A methionine on one helix of bacterial translation initiation factor IF-3 offers a flexible, greasy side chain among polar and acidic neighbours. The starting antibody Fv surrounds it with three aromatic rings.

Target: MQKKKQKQTQVKEMKFRPGTDQGDYEIKLRNLVRFLENGDKAKVTLRFRGREMAHQELGMEMMNRIESDLAELSQVEQYPKTEGRQMTMVLAPIGKKK

Starting Fv: VH: QVQLVQSGAEMKKPGSSVKVSCKASGGTDNYYKLDWVRQAPGQGLEWMGGIWPANGFTKYAEKFQGRLTITADRATNTAYMELSSLRFEDTAIYYCARDSRRGRLRVVLAYWGQGTLVTVSS VL: DIVMTQSPLSLPVTPGEPASISCRSNQSLNAIVGKSHVNWYLQRPGQSPQVLIYFTSYRYPGVPDRFSGSGSGTDFTLKISRVEAEDVGVYYCMQSLQLPYTFGPGTKVDIK

Nothing here has been assayed: structures and binding effects alike are model predictions. Numbering is sequential along each chain, and residues not marked heavy-chain or light-chain belong to the target. Each mutant is compared with the template, the best design so far.

## Mutant 1

Do heavy-chain Y31L and R101M make a better binder?

Result: No, a much worse one is predicted. In the template, heavy-chain Tyr31 lies against Met60, Tyr79 and Pro80, while heavy-chain Arg101 touches Tyr79 and forms a salt bridge with Glu67. Losing ring and charge together may explain why no reliable pose emerges.

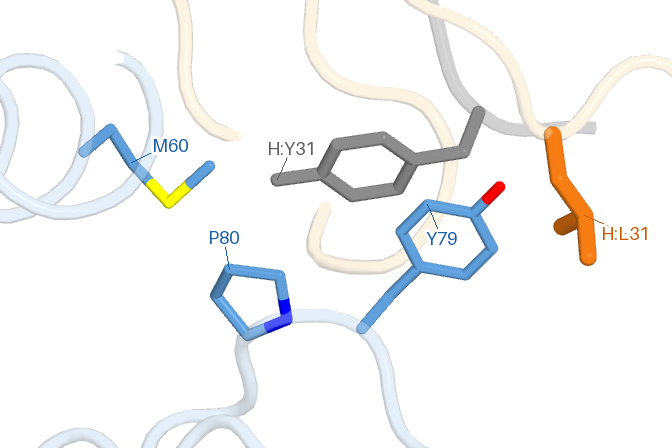
Heavy-chain Y31L beside Met60, Tyr79 and Pro80, with the old side chain gray, the new orange and target residues blue. Here and below, any dashes link polar atoms that lie close in one sampled model; some don't hold up in repeat predictions, and the text doesn't count them.

## Mutant 2

How would you rate heavy-chain G103L with light-chain L99S?

Result: Harmful, the model suggests. Heavy-chain Leu103 reaches Val76, and light-chain Ser99 replaces packing against Glu61 with a hydrogen bond. However, heavy-chain Tyr31 leaves Met60 and Pro80, and heavy-chain Trp52 leaves Asn64. Replacing a flexible glycine may reshape CDR-H3 and displace its neighbours.

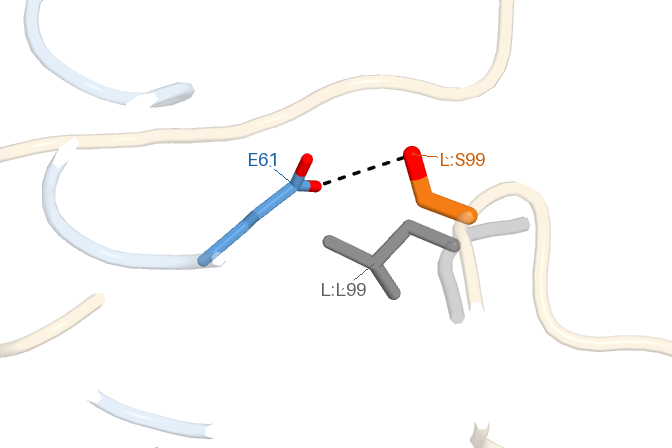
Light-chain L99S beside Glu61.

## Mutant 3

Does binding improve with heavy-chain F57Q and R104H plus light-chain Y58R?

Result: No, predicted binding declines sharply. Heavy-chain Phe57 covered Gln56 and Met60, heavy-chain Arg104 reached Gln75, Ile94 and the Ala71 backbone, and light-chain Tyr58 hydrogen-bonded to Glu72. With no dependable pose, the blame cannot be divided.

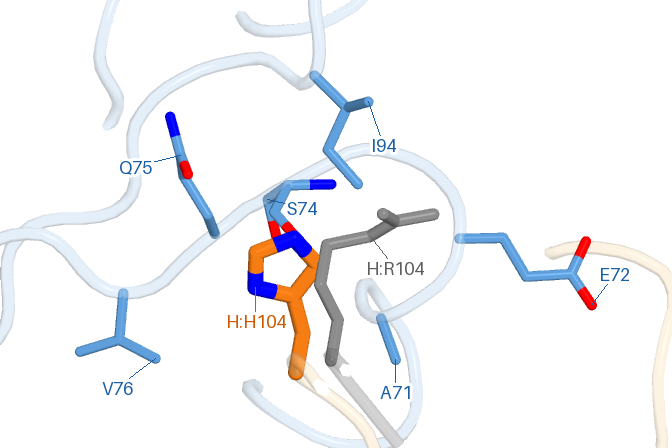
Heavy-chain R104H among Ala71, Glu72, Ser74, Gln75, Val76 and Ile94.

## Mutant 4

How do heavy-chain L105F and R106N affect the favourability of binding?

Result: It drops steeply in the model, and the pose becomes uncertain. These CDR-H3 positions rested against Ala71 and Asn64, respectively. Phenylalanine may crowd the first spot, while asparagine may fall short of the second.

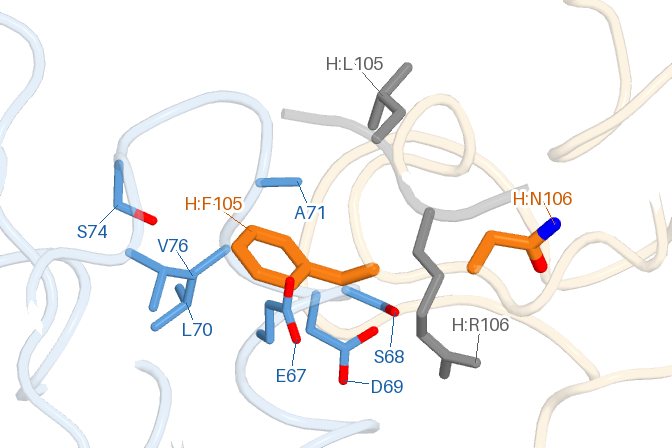
Heavy-chain L105F and R106N, overlaid on the template's pose, near Glu67, Ser68, Asp69, Leu70, Ala71, Ser74 and Val76.

## Mutant 5

Is binding impaired by heavy-chain T58I with light-chain I32N?

Result: Yes, severely, by prediction, with no trustworthy pose. Heavy-chain Thr58 only grazed Glu57, whereas light-chain Ile32 nestled against Glu26 and Leu29. Putting a polar amide against that leucine is the likelier problem.

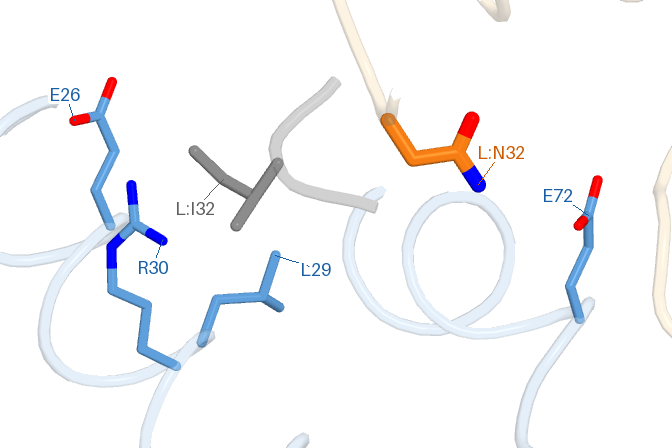
Light-chain I32N, overlaid on the template's pose, near Glu26, Leu29, Arg30 and Glu72.

## Mutant 6

Would heavy-chain Y31F with light-chain I32R and F55Y strengthen, weaken or preserve binding?

Result: Weaken it greatly, by the model's estimate, leaving the pose unresolved. The aromatic swaps remove a hydroxyl near Tyr79 and add one near Ser68. Light-chain Arg32 is the bigger departure: it could in principle pair with Glu26, but probably suits Leu29 poorly.

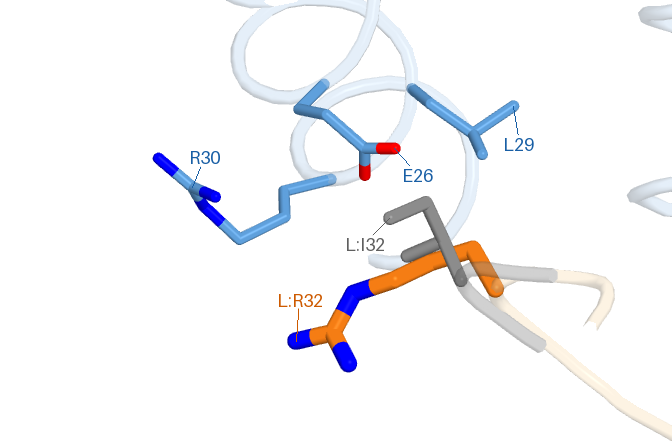
Light-chain I32R beside Glu26, Leu29 and Arg30.

## Mutant 7

Do heavy-chain W52Q and light-chain I32K and H37N give a better binder?

Result: No, a far worse one is expected, and no convincing pose appears. Heavy-chain Trp52 covered Met60 and Asn64, while light-chain His37 touched Ser68 and hydrogen-bonded to Asp69. Both replacements are smaller, and light-chain position 32 again turns polar, so lost packing is a plausible cause.

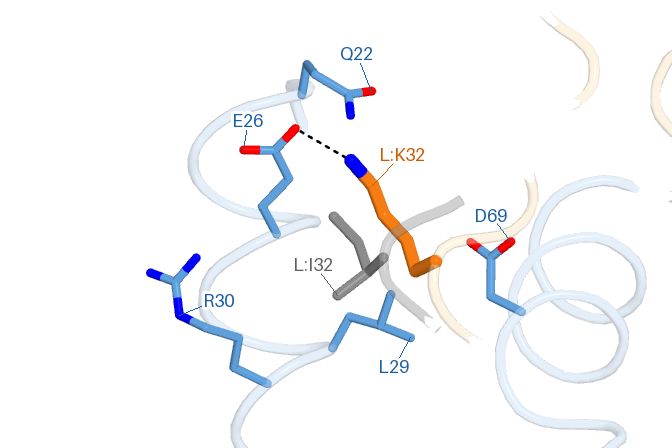
Light-chain I32K near Gln22, Glu26, Leu29, Arg30 and Asp69.

## Mutant 8

How would you rate heavy-chain Y31V with R101A?

Result: Very harmful, according to the model, which cannot place the Fv reliably. Both original side chains touched Tyr79. These short replacements probably leave it uncovered, and alanine cannot pair with Glu67.

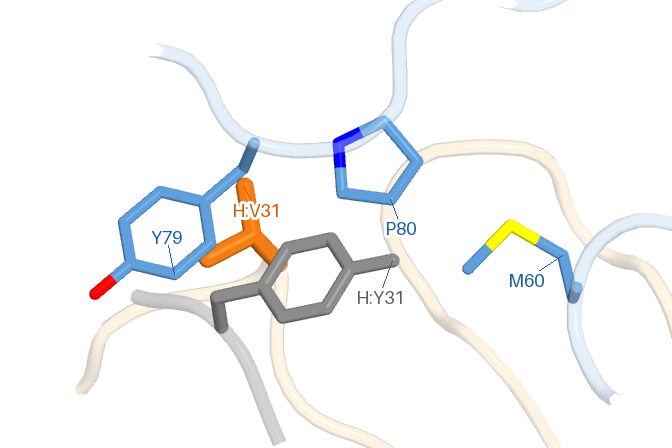
Heavy-chain Y31V beside Met60, Tyr79 and Pro80.

## Mutant 9

Is binding improved by heavy-chain F57Y with light-chain L99I?

Result: No, computed binding falls sharply, with no settled pose. One change adds a hydroxyl to the ring against Gln56 and Met60; the other moves a branch point beside Glu61. The old contacts do not explain so large an effect.

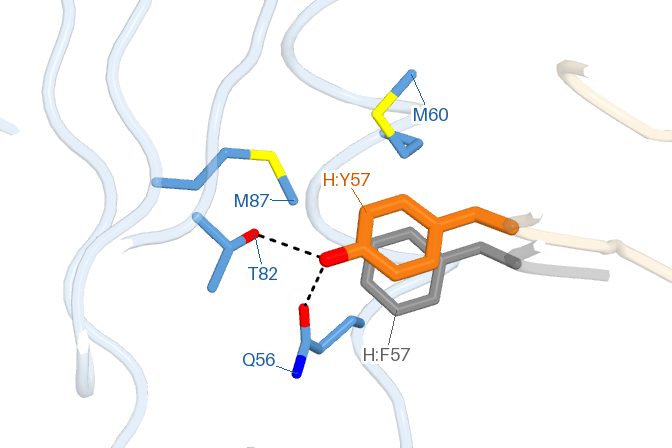
Heavy-chain F57Y near Gln56, Met60, Thr82 and Met87.

## Mutant 10

What do heavy-chain N55Q and light-chain L99S do to the favourability of binding?

Result: It rises in the model, and this mutant becomes the template. One methylene longer, heavy-chain Gln55 rests against Met60, which asparagine only brushed. Light-chain Ser99 hydrogen-bonds to Glu61, heavy-chain Trp52 gains packing against Glu57 and Glu61, and heavy-chain Tyr31 hydrogen-bonds to Asn64. The same serine appeared in mutant 2, so its partner change seems to matter.

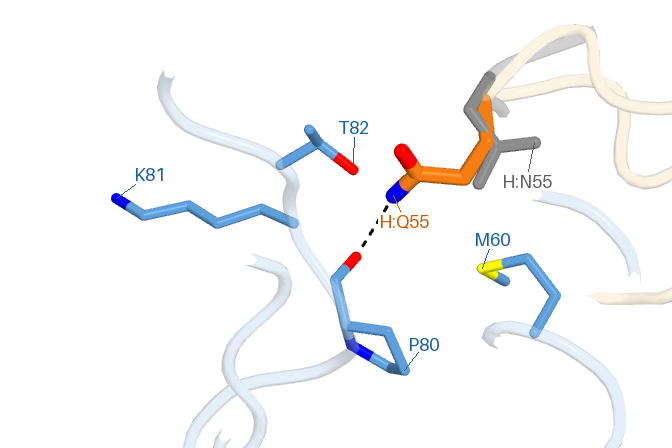
Heavy-chain N55Q near Met60, Pro80, Lys81 and Thr82.

## Mutant 11

Is binding impaired by heavy-chain Y31I and R101K with light-chain F55L?

Result: No, it is predicted to be roughly preserved, and the template stays. Heavy-chain Ile31 makes no lasting contact, heavy-chain Lys101 lacks the Glu67 salt bridge, and light-chain position 55 remains marginal. Compensation may come from heavy-chain Tyr32, which takes over Met60 and Tyr79, and from a backbone hydrogen bond between heavy-chain Gly103 and Val76.

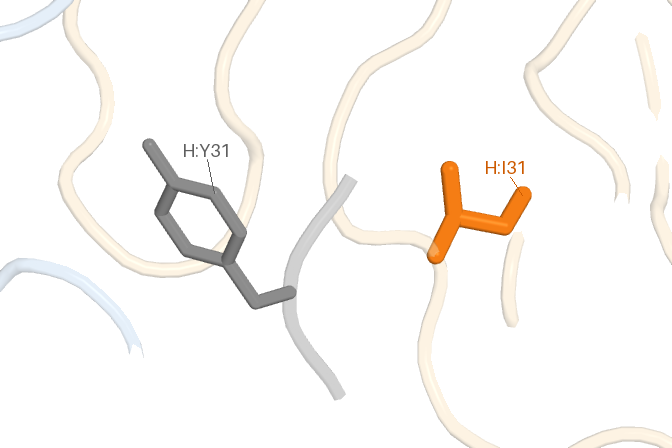
Heavy-chain Y31I, with the template overlaid on the new pose and no target residue close enough to draw.

## Mutant 12

Would heavy-chain W52R, F57M and T58E strengthen, weaken or preserve binding?

Result: Weaken it substantially, the model estimates. Heavy-chain Arg52 and Met57 keep Met60 but give up the old rings' contacts with Gln56, Glu57, Glu61 and Asn64. Heavy-chain Glu58 brings like charge near Glu57. New CDR-H3 bonds apparently cannot compensate.

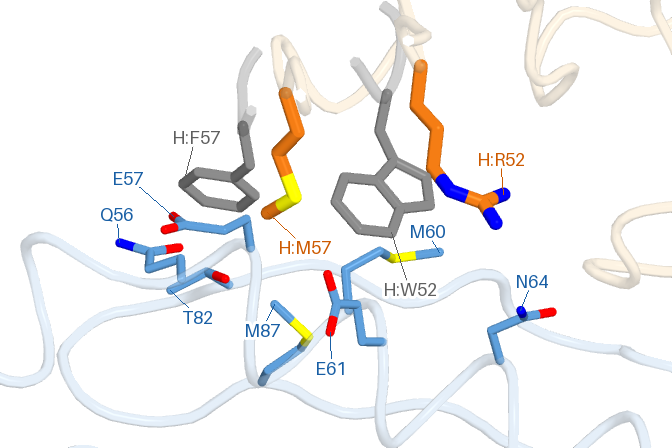
Heavy-chain F57M and W52R near Gln56, Glu57, Met60, Glu61, Asn64, Thr82 and Met87.

## Mutant 13

Do heavy-chain Y31H and W52Y make a better binder?

Result: No, a much worse one is predicted. Heavy-chain His31 retains only Tyr79. Heavy-chain Tyr52 touches Met60 and hydrogen-bonds to Glu61 and Asn64, but loses tryptophan's packing against Glu57 and Glu61. Smaller rings may cover this helix too thinly.

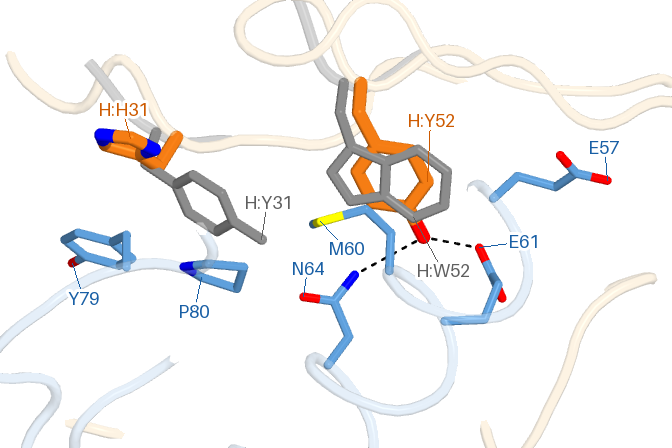
Heavy-chain W52Y and Y31H near Glu57, Met60, Glu61, Asn64, Tyr79 and Pro80.

## Mutant 14

How would you rate light-chain K35Y with Y58D?

Result: Harmful, by prediction. Light-chain Tyr35 takes over the hydrogen bond to Glu72, while light-chain Asp58 loses contact, perhaps repelled by that glutamate. CDR-H3 also rearranges, with heavy-chain Arg101 leaving Tyr79 and ceding Glu67 to heavy-chain Arg104.

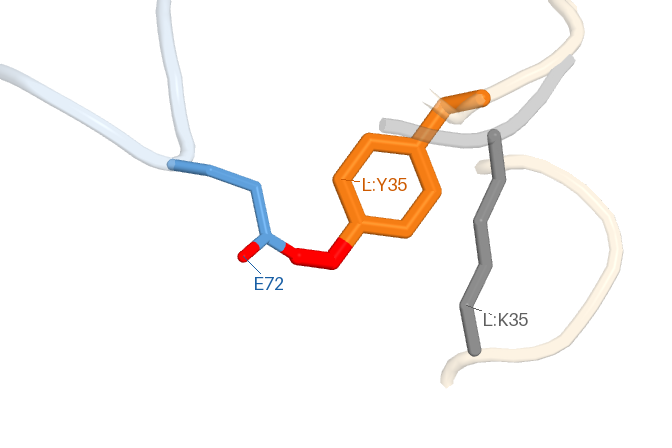
Light-chain K35Y beside Glu72.

## Mutant 15

Does binding improve with heavy-chain Y31H and F57I plus light-chain V33L?

Result: Yes, predicted binding improves, and all three changes enter the template. Heavy-chain Ile57 keeps Gln56, Glu57 and Met60 without needing a ring, and heavy-chain His31 holds only Tyr79. Light-chain Leu33 keeps Leu73 but leaves the target's Val33, while light-chain Ile32 gains Arg30. These contacts do not clearly explain the gain, but histidine's presence here shifts suspicion in mutant 13 toward heavy-chain W52Y.

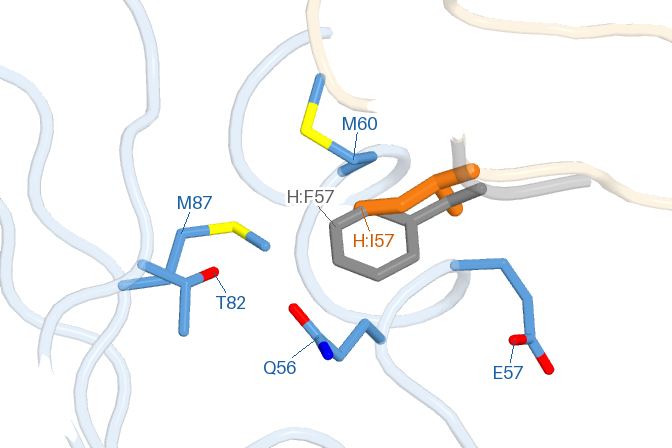
Heavy-chain F57I near Gln56, Glu57, Met60, Thr82 and Met87.

## Mutant 16

How do heavy-chain W52Y and R101P affect the favourability of binding?

Result: It falls steeply in the model. Heavy-chain Tyr52 keeps Met60 and Asn64 but again lacks packing against Glu57 and Glu61. Heavy-chain Pro101 loses Glu67 and Tyr79 and may distort CDR-H3. Either change could contribute.

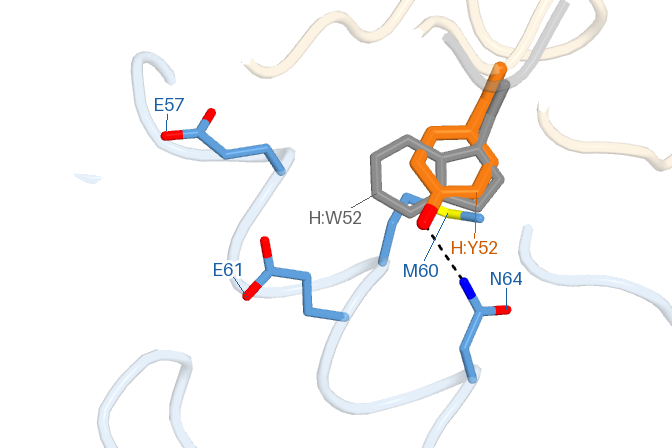
Heavy-chain W52Y near Glu57, Met60, Glu61 and Asn64.

## What this target wants

The best design is mutant 15, carrying heavy-chain Y31H, N55Q and F57I with light-chain V33L and L99S. It is predicted to bind far better than the start, with a confidently modelled interface.

Final Fv: VH: QVQLVQSGAEMKKPGSSVKVSCKASGGTDNHYKLDWVRQAPGQGLEWMGGIWPAQGITKYAEKFQGRLTITADRATNTAYMELSSLRFEDTAIYYCARDSRRGRLRVVLAYWGQGTLVTVSS VL: DIVMTQSPLSLPVTPGEPASISCRSNQSLNAILGKSHVNWYLQRPGQSPQVLIYFTSYRYPGVPDRFSGSGSGTDFTLKISRVEAEDVGVYYCMQSLQSPYTFGPGTKVDIK

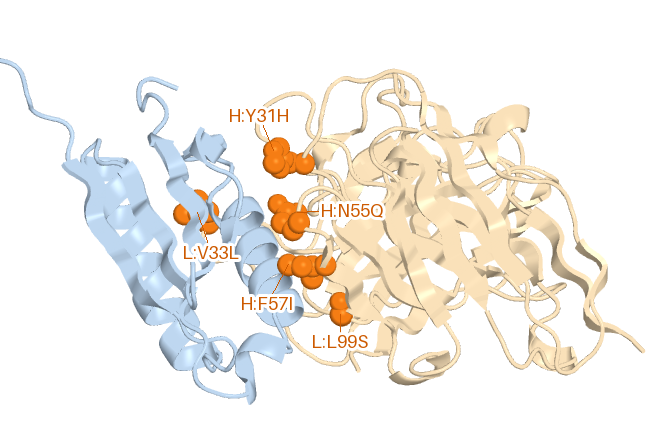
The final complex, with the target pale blue, the binder pale orange and changed side chains as orange spheres.

Since changes always came in groups, each preference is an inference. The predictions favor broad coverage of the Met60 helix: tryptophan at heavy-chain 52, a hydrophobic isoleucine at 57, and glutamine at 55 reaching Met60 and the Pro80 backbone. Heavy-chain 31 is more flexible, provided something covers Tyr79.

They also favor hydrogen-bond donors facing the acids: light-chain Ser99 for Glu61, His37 for Asp69 and Tyr58 for Glu72. Heavy-chain Arg101 suits Glu67, although one mutant manages without that bridge. Heavy-chain Arg104, Leu105 and Arg106 cover the surface around Ala71 and Asn64, while aliphatic side chains at light-chain 32 and 33 suit Leu29 and Leu73.

The predictions discourage replacing heavy-chain Trp52, making light-chain 32 polar or charged, adding bulk at heavy-chain 103, and placing acids near Glu57 or Glu72.